# Reading a Phosphatase Surface Through a Designed Minibinder

An arginine on a strand is the most distinctive feature of this site, because it shares its surroundings with a crowd of aromatic side chains. It belongs to alpha-ribazole phosphatase from Clostridia, the target here. The binder is a 64-residue minibinder.

Target sequence: MNNVILVRHGETAGNAAQRYIGTTNEPLSQEGAAALRTRVYPRADRLFVSPLLRCVQTAAILYPAQPYEVVPDLRECDFGHFEGKNYIELADDERYAAWLASDGHMPFPNGESREGFALRATDAFAASLAKCGEGESAAFVVHGGTIMAILERFARPARAFYDWHVPNGNGFVVRVLHGGTLEVEGTLW

Starting design: MDPIERLEELFEAVMSDGSFPEEFVEEFAEVKKELKKQGDEEGLEIFRSMFREIVKKFARNRFD

Co-folded model of the target and the binder:
Amino acid sequence: MNNVILVRHGETAGNAAQRYIGTTNEPLSQEGAAALRTRVYPRADRLFVSPLLRCVQTAAILYPAQPYEVVPDLRECDFGHFEGKNYIELADDERYAAWLASDGHMPFPNGESREGFALRATDAFAASLAKCGEGESAAFVVHGGTIMAILERFARPARAFYDWHVPNGNGFVVRVLHGGTLEVEGTLW
Amino acid sequence: MDPIERLEELFEAVMSDGSFPEEFVEEFAEVKKELKKQGDEEGLEIFRSMFREIVKKFARNRFD
């Protein structure tokens, strides 16, 4: 049985501007990095990190000098046409209006579907957990969408995808149960 | 029907109904298209203002 934390990377400039930041590989803002340093995060025996710069930087701040494994399929959803734009800039875009009307179930135009994203992210999470020894704790430094996908698939009791949203630098403390479901113990802060 | 009048009806319906159904998206797109065909720049600005309000209402529930 493993104790796991899921950490959403610190704030970037795009996050502060409420932009869709998926494949856009921007760094933490100065404010985002500083905010991470004001909090204490649980120790972890194993560290798995999304390849995107904001996650690598977050991991270096939270777990300095600790070796980690880069897991490409834990990267954020590709928001396609919406990348780098916020809802104000998208307000007269018919594709964005259609996406909103679908309750976010349409594929992002020229990007990923939520189903395809969720499958790759949750498979990568499960595969990473399988590398952990019995009793080892793990930390995953990832993205908002990645956390929501993982918890929608594996958390019990089940909750809707958007119910798992957390602010930058926050996340969840979870326990891995037999059968691979997750018991959510609470938020990081 | 006058595109501005249609736009106002659609806006009222969406804002009072509390939902943003796909058929409203299609109707908004048709109104925008007609305003562009007429060269009605003032009408297009009204469209953008109303659409921003709709997006604000629903977008915060759709951020991942």
């Amino acid at each position: 049985m493993n104790n796991v934390i899921l950490v959403r990377h610190g704030e970037t400039a795009g996050n502060a501007a409420q932009r869709y930041i998926g494949t856009t590989n921007e760094p933490l803002s100065q404010e985002g990095a500083a905010a991470l340093r004001t909090r204490v995060y649980p120790r972890a025996d194993r560290l798995f990190v999304s390849p995107l710069l904001r996650c690598v930087q977050t991991a270096a701040i939270l777990y300095p000098a600790q070796p980690y494994e880069v897991v490409p399929d834990l990267r954020e959803c590709d928001f396609g046409h919406f990348e780098g734009k916020n809802y104000i800039e998208l307000a007269d875009d018919e594709r964005y209006a259609a996406w909103l009307a679908s309750d976010g179930h349409m594929p992002f135009p020229n990007g990923e579907s939520r189903e395809g994203f969720a499958l790759r992210a949750t498979d990568a999470f499960a595969a990473s957990l399988a590398k952990c020894g019995e009793g080892e704790s793990a930390a995953f430094v990832v993205h908002g969408g990645t956390i929501m996908a993982i918890l929608e698939r594996f958390a019990r009791p089940a909750r809707a995808f958007y119910d798992w949203h957390v602010p930058n630098g926050n996340g969840f403390v979870v326990r891995v149960l037999h059968g691979g479901t997750l018991e959510v113990e609470g938020t990081l802060w | 029907m006058d595109p501005i009048e249609r736009l106002e009806e659609l806006f009222e319906a969406v804002m009072s109904d509390g939902s943003f159904p796909e058929e409203f998206v299609e109707e908004f797109a048709e109104v925008k298209k007609e305003l562009k065909k007429q060269g009605d720049e003032e009408g297009l600005e009204i469209f953008r203002s109303m659409f921003r309000e709709i997006v604000k209402k629903f977008a915060r529930n759709r951020f991942d």

That arginine is R8. Near it the target offers F79, W99, F108, F117, F161, Y162 and H165. Another part of the site is mostly helical: L90, A91, Y96, A97, L100 and A101 give it a greasy character, while D92 and E94 add negative charge. The structures are all modelled, and every effect on binding described below comes from a computed score of the interface, not from a laboratory measurement. The model does not settle on a trustworthy placement for the starting design, so its contacts are unknown at the outset.

## Helix 3 and the C-terminal tail

What happens when a long, positively charged lysine in the binder's helix 3 becomes an aromatic residue, K56->Y?

The swap is predicted to be tolerated: computed binding barely moves. Neither the lysine nor the tyrosine has a reliably modelled position, so no contact can be credited or blamed. The parent sequence, still the starting design, keeps K56.

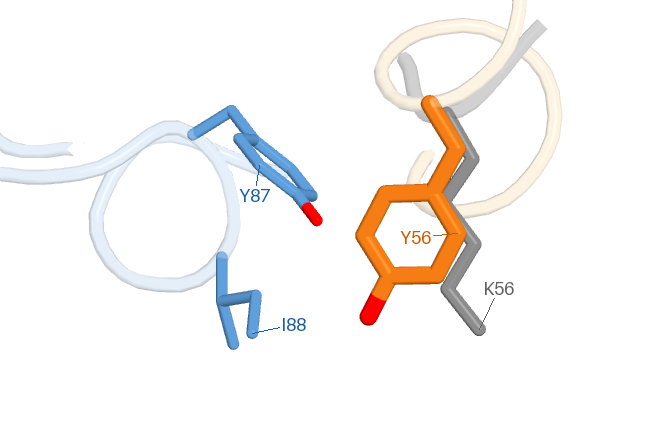
Close-up of K56->Y, with the old side chain in gray, the new one in orange and the target's Y87 and I88 in blue. Here and below, any dashes link polar atoms that lie close in one sampled model; the text goes by what most predictions agree on, which may be fewer bonds.

What if three charged binder positions change together, E22->R/R48->D/R62->K? The first lies in a loop and goes from negative to positive, the second lies in helix 3 and does the reverse, and the third, in the tail, stays positive.

Computed binding goes down. Again there is no dependable pose before or after, so the contacts cannot say which swap matters, or why. All three are dropped, and the parent sequence is unchanged.

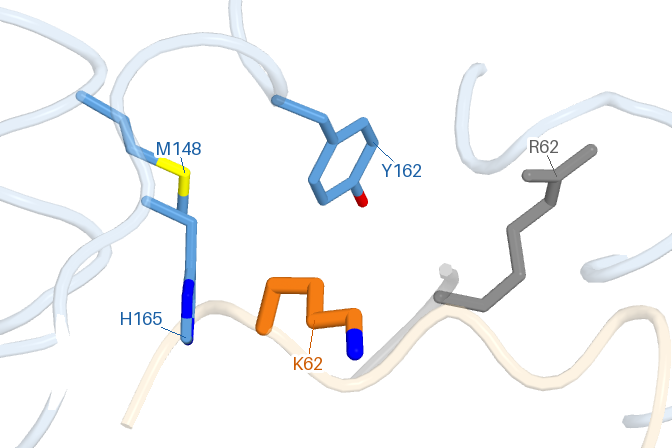
Close-up of R62->K, with the old binder laid onto the new pose and the target's M148, Y162 and H165 drawn.

Now consider the last three residues of the binder, in R62->V/F63->R/D64->W. What does the tail do when it ends in a small greasy residue, a basic one and a large aromatic one?

This variant is predicted to be strongly advantageous, and the model now places the binder with confidence. V62 rests against the target's W99, D103 and Y162, while R63 lies beside H165. W64 reaches the most partners: it contacts C77, F79, W99, F108, R114, F117, G145, M148, F161 and Y162, hydrogen-bonds to Y162, and makes a hydrogen bond to R8 through its own backbone. A broad aromatic side chain probably suits such an aromatic pocket better than a small, charged aspartate, though the three swaps are not separated here. All three carry forward into the parent sequence.

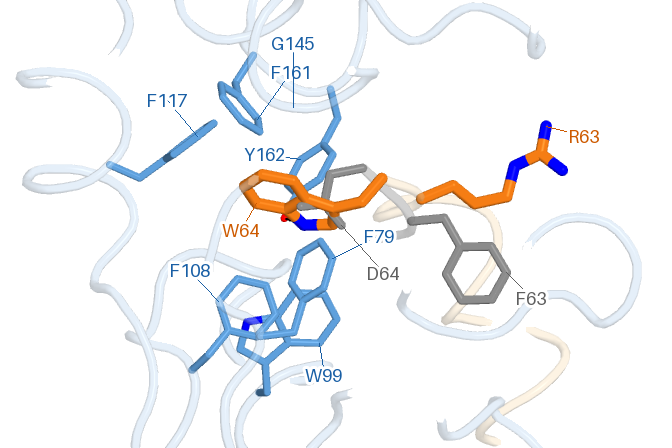
Close-up of D64->W and F63->R, with the target's F79, W99, F108, F117, G145, F161 and Y162 drawn.

## The F20 loop, helix 2 and the tail

With a pose in hand, the parent sequence shows F20, in a loop, against the target's A97 and A101. K32, in helix 2, forms a salt bridge with D92, and A59, in helix 3, makes only slight contact with Y87, Y96 and L100. What follows from F20->L/K32->P/A59->K?

The variant is predicted to be severely damaging, and the confident placement disappears with it. One likely contribution is the loss of lysine's positive charge opposite the acidic D92, since proline has no charge to offer. The other two swaps may matter as much, and this variant cannot divide the blame. The parent sequence stays as it was.

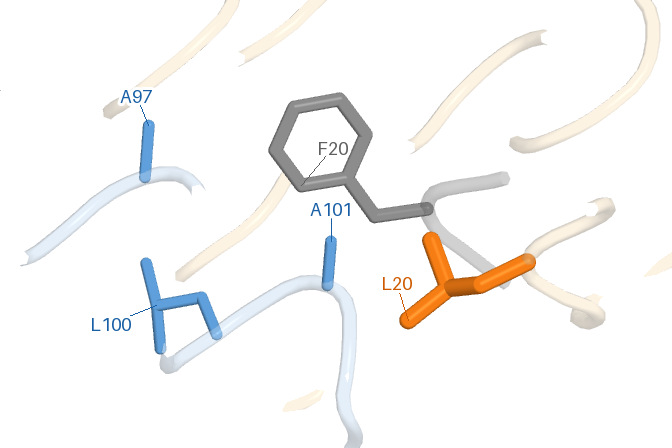
Close-up of F20->L, with the target's A97, L100 and A101 drawn.

How much does the tail's arginine contribute beside H165? R63->A removes its length and charge.

The swap is predicted to be tolerated, with computed binding about level. Alanine still touches H165, as arginine did, so the longer, charged side chain seems to add little here. The parent sequence nevertheless retains R63.

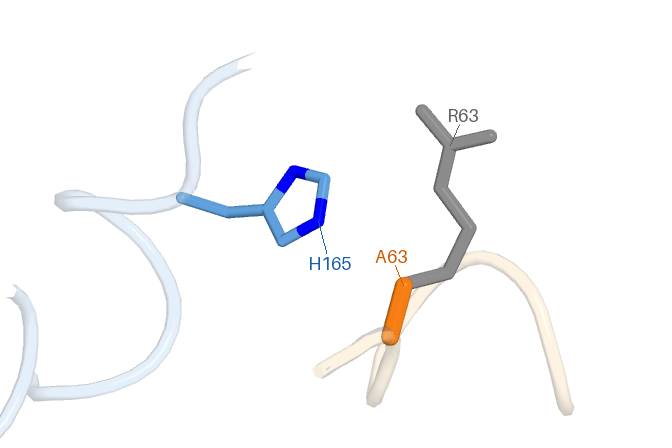
Close-up of R63->A, with the target's H165 drawn.

Two greasy binder residues turn polar in M15->E/V25->S. M15, in helix 1, has no lasting contact with the target; V25, in helix 2, sits against A97 and A98. Does the interface miss them?

Computed binding goes up, by a clear but not dramatic margin. E15 remains without target contact, and S25 keeps A98 but lets go of A97. Nearby, the binder's F28 gains contact with the target's D92, E94 and A97, while V55 loses A91. The smaller serine may leave F28 more room, but neither swap is tested alone. E15 and S25 both join the parent sequence.

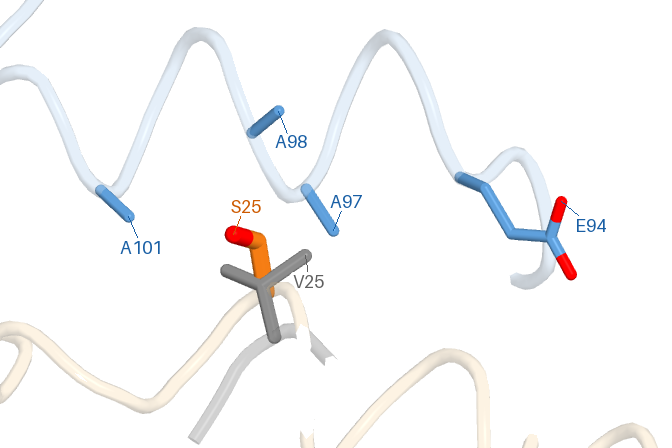
Close-up of V25->S, with the target's E94, A97, A98 and A101 drawn.

## Helices 2 and 3 across the target's helical face

Three positions change in A29->L/F51->K/V55->I. In the parent sequence, A29 of helix 2 touches the target's E94; F51 of helix 3 covers A91, Y96, A97 and L100; and V55, also in helix 3, meets Y87, Y96 and L100. How does this face respond to a bulkier residue, a charged one and a slightly longer one?

The variant is predicted to destabilize the complex badly. L29 has no steady partner, and K51 exchanges all of F51's greasy contacts for a salt bridge with D92. I55 keeps Y87 and L100 but loses Y96, and F28 gives up D92, E94 and A97. A charged lysine is probably a poor replacement for an aromatic ring on this greasy patch, even with an acidic partner nearby. None of the three swaps is kept.

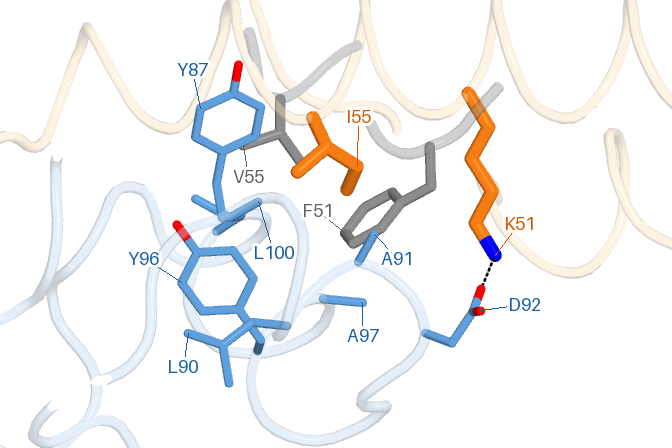
Close-up of F51->K and V55->I, with the target's Y87, L90, A91, D92, Y96, A97 and L100 drawn.

One member of that group can be examined by itself. What does V55->I do in the parent sequence, where A29 and F51 are intact?

It is predicted to stabilize the complex, and by a large margin. I55 holds on to the target's Y87 and Y96 and releases L100, while the binder's F24 gains A97. The extra bulk of isoleucine may fill the space better, but contact changes this modest do not account for the size of the gain. I55 enters the parent sequence, and the previous variant's trouble must come from A29->L, F51->K or their combination with it.

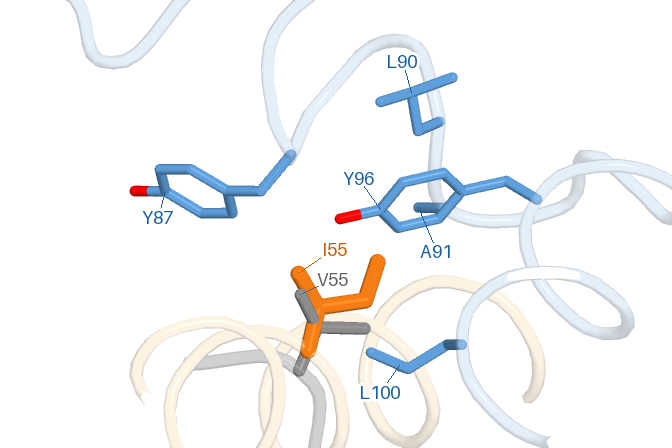
Close-up of V55->I, with the target's Y87, L90, A91, Y96 and L100 drawn.

Next comes E27->D/E42->D/K56->E. The first two swaps, in helices 2 and 3, shorten acidic residues that have no steady contact with the target. The third reverses the charge of K56, which lies against the target's Y87. Is this face sensitive to such changes?

Computed binding goes down sharply. E56 still touches Y87 and even adds a hydrogen bond to it, and I55 picks up L100. Against that, F24 loses A97 and R52 loses A91. The reversed charge is a reasonable suspect, but the contacts alone do not settle the matter, and the swaps remain bundled. The parent sequence keeps E27, E42 and K56.

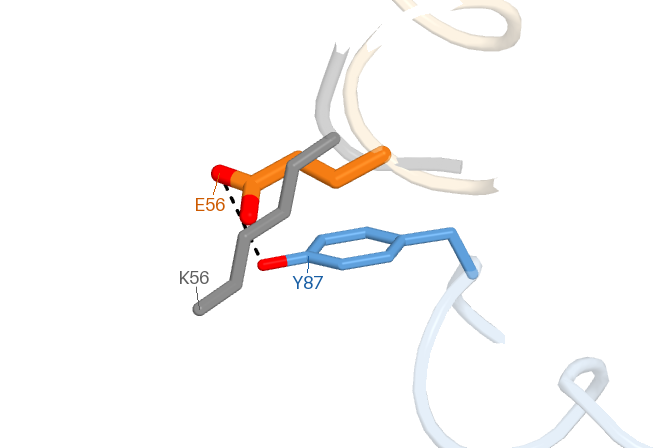
Close-up of K56->E, with the target's Y87 drawn.

## The F20 loop and its neighbors

In the current parent sequence, F20 sits against the target's L100 and A101. Is a greasy residue without a ring, F20->L, enough at this position?

The swap is predicted to be damaging, to a plain rather than extreme degree. Leucine touches the same two target residues, so the list of partners does not explain the drop. The likeliest reason is that leucine, smaller and not aromatic, covers them less fully. F20 stays.

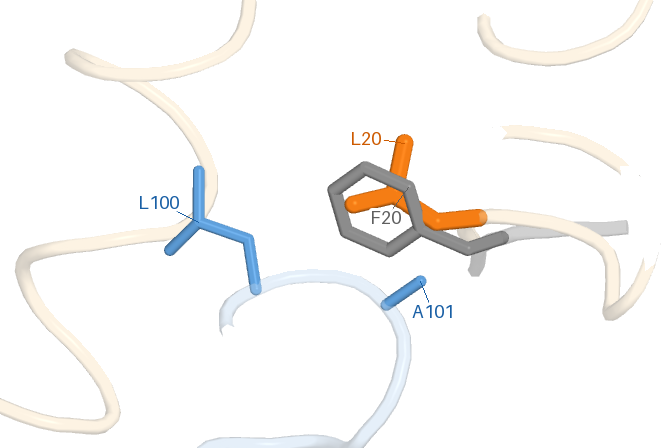
Close-up of F20->L, with the target's L100 and A101 drawn.

What if that swap is joined by two more that add greasy side chains, in F20->L/E22->V/A59->V? E22, in the same loop, has no steady target contact, and A59 only grazes Y96 and L100.

This variant is predicted to be severely damaging, a larger loss than F20->L gives alone. L20 still meets L100 and A101, V22 finds no partner, and V59 gains firmer contact with Y87 and L100. S25 also gains A97 and I55 gains L100, but F51 loses L100. Extra greasy contact evidently does not guarantee a better prediction, and the added harm cannot yet be assigned to either new swap. The parent sequence is unchanged.

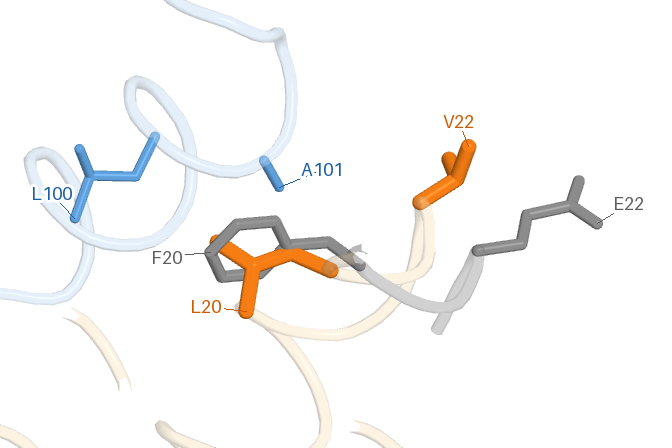
Close-up of F20->L and E22->V, with the target's L100 and A101 drawn.

Here E22->V appears with a different companion, A29->L, which enlarges the small helix 2 residue beside the target's E94. What does E22->V/A29->L do?

Computed binding falls heavily. V22 now contacts the target's A101, L29 remains against E94, and I55 gains L100. Meanwhile F24 loses A97, S25 loses A98 and F28 loses D92. A larger greasy residue has little to offer a charged glutamate, which may be part of the story, but this pair does not isolate it. Both swaps are set aside.

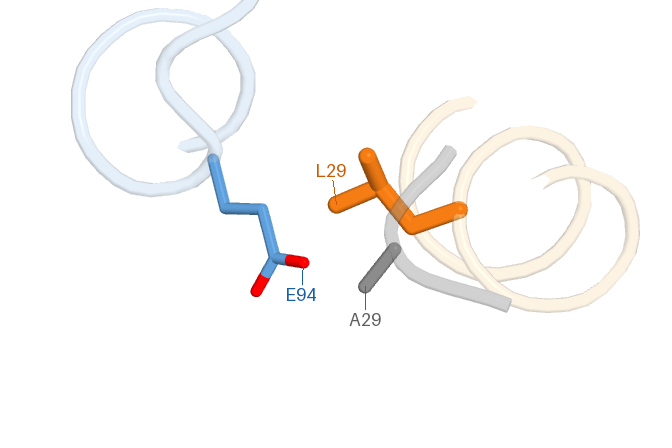
Close-up of A29->L, with the target's E94 drawn.

What about A29->L/F51->K/A59->V, which brings lysine back to the center of helix 3, now with I55 in place?

The combination is predicted to be severely damaging. K51 hydrogen-bonds to the backbone of the target's A91 and forms a salt bridge with D92, but F51's contacts with Y96, A97 and L100 are gone. L29 loses E94, while V59 packs against Y87. F20 gains A97 and I55 gains A91, whereas F24, S25 and F28 lose A97, A98 and D92 respectively. As before, polar links probably fail to repay the lost greasy cover, though three swaps share the result. The parent sequence keeps A29, F51 and A59.

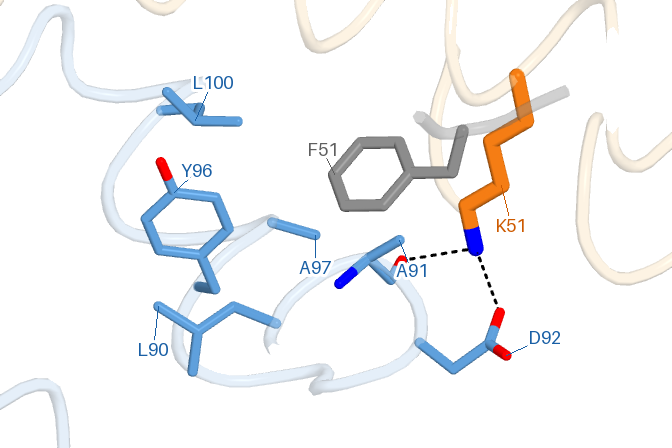
Close-up of F51->K, with the target's L90, A91, D92, Y96, A97 and L100 drawn.

## Helix 3's last turns and the tail pocket

F58, near the end of helix 3, lies against the target's L100. Can a flexible greasy residue stand in for the ring, as in F58->M?

The single swap is predicted to be severely damaging. M58 still reaches L100, and I55 adds A91 and L100. Yet F20 loses L100, F24 loses A97 and S25 loses A98. The missing aromatic ring may upset how the neighboring residues settle, since the direct contact itself survives. F58 remains in the parent sequence.

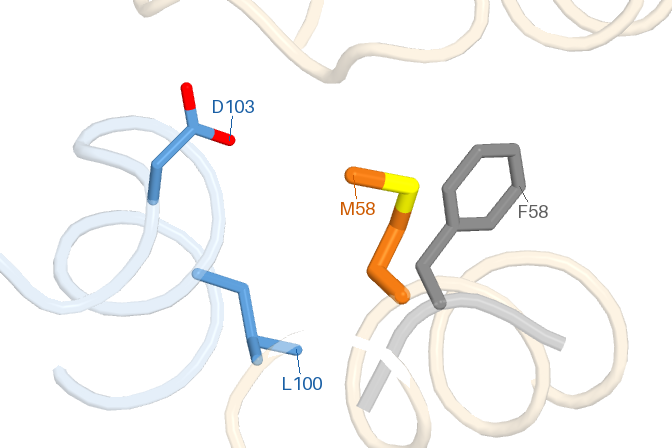
Close-up of F58->M, with the target's L100 and D103 drawn.

Three greasy positions are resized in I55->F/V62->L/W64->I: one grows into an aromatic, one lengthens slightly, and the big tryptophan shrinks. How does the interface take the exchange?

Computed binding goes down, though not drastically. F55 leaves Y87 but reaches L90, A91, Y96, A97 and L100, while F51 loses A91, A97 and L100. L62 retains V62's partners, W99, D103, G104 and Y162, and adds L100. I64 still packs on F79, F108, M148, F161 and Y162, but loses its other contacts and both hydrogen bonds, to R8 and Y162. Isoleucine is probably too small, and lacks the aromatic character, to replace tryptophan fully, though the loss belongs to the group. The parent sequence keeps I55, V62 and W64.

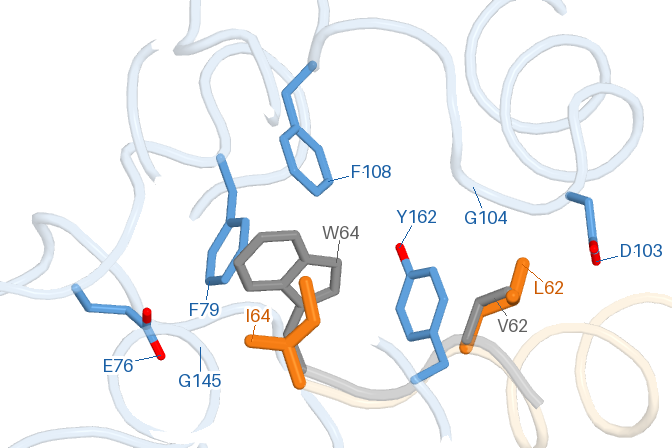
Close-up of W64->I and V62->L, with the target's E76, F79, D103, G104, F108, G145 and Y162 drawn.

## The center of helix 3 and the E22 loop

F51 meets a neutral polar replacement in F51->Q/R52->K, while its neighbor, which touches the target's Y87 and A91, keeps its positive charge but changes shape. Does polarity without charge fare differently at position 51?

The variant is predicted to destabilize the complex strongly. Q51 hydrogen-bonds to D92 and to the backbone of A91, and still packs on A91, but loses Y96, A97 and L100. K52 only grazes Y87. Elsewhere F20 gains A97, K32 gains a salt bridge with D92 and I55 gains L100, while F24, S25 and F28 lose A97, A98 and D92. Glutamine's polarity is likely a poor match for the greasy patch, with R52->K as a possible accomplice. Neither swap is retained.

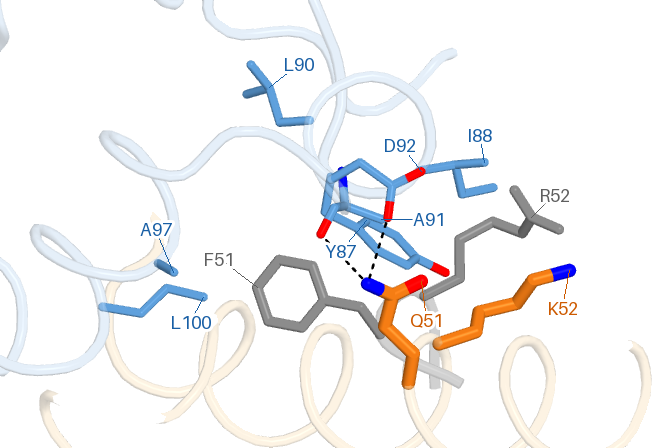
Close-up of F51->Q and R52->K, with the target's Y87, I88, L90, A91, D92, A97 and L100 drawn.

Finally, E22->V can be judged without companions. What does the loop gain or lose when its unpartnered glutamate turns greasy?

It is predicted to be severely damaging by itself. V22 contacts the target's A101, F20 gains A97, and I55 gains A97 and L100. In return, F24 loses A97, S25 loses A98 and F28 loses D92. This gain and loss of contacts does not explain so large a drop; the change from charged to greasy may matter in ways the contacts do not show. The parent sequence keeps E22.

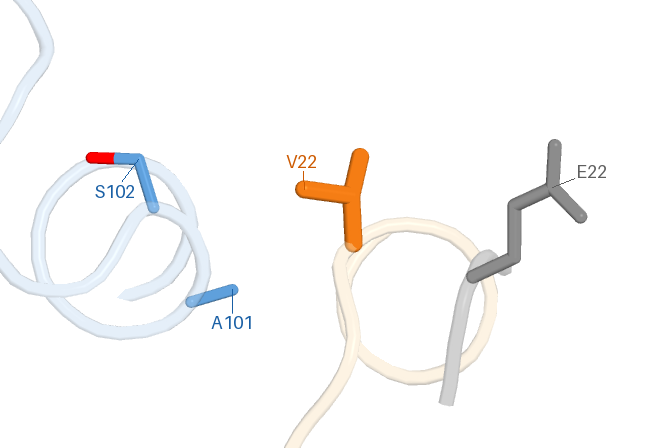
Close-up of E22->V, with the target's A101 and S102 drawn.

## What this target wants from a binder

The overall best design is therefore the parent sequence carrying M15->E, V25->S, V55->I, R62->V, F63->R and D64->W, with computed binding far above the starting design.

Final design: MDPIERLEELFEAVESDGSFPEEFSEEFAEVKKELKKQGDEEGLEIFRSMFREIIKKFARNVRW

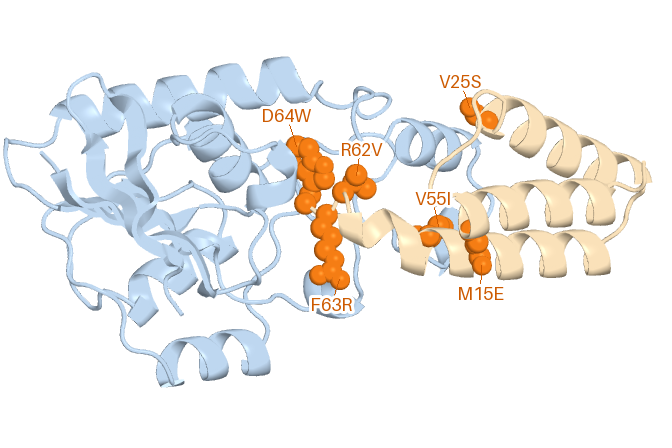
The whole final complex, with the target in pale blue, the binder in pale orange and the side chains that differ from the start as orange spheres.

The predictions favor filling the pocket around the target's R8 with a large aromatic side chain, as W64 does. Its value is inferred from grouped swaps, so V62 and R63 may share the credit. At position 63, alanine serves about as well as arginine.

Across the helical face, the predictions favor aromatic residues at binder positions 20, 51 and 58. Single swaps support F20 and F58; at F51, both polar replacements fail, but only in company. Position 55 suits isoleucine over valine, while phenylalanine there remains untested alone.

Near the target's D92 and E94, the final model places K32 and R48 in salt bridges, so positive charge looks sensible, although no single swap proves it. E22 deserves to stay even without a contact. Enlarging A29 or A59 is best avoided for now, since every variant that does so scores far worse, always alongside other swaps. The broader lesson is to avoid trading greasy cover for a few polar links, and not to judge a swap by its count of contacts alone.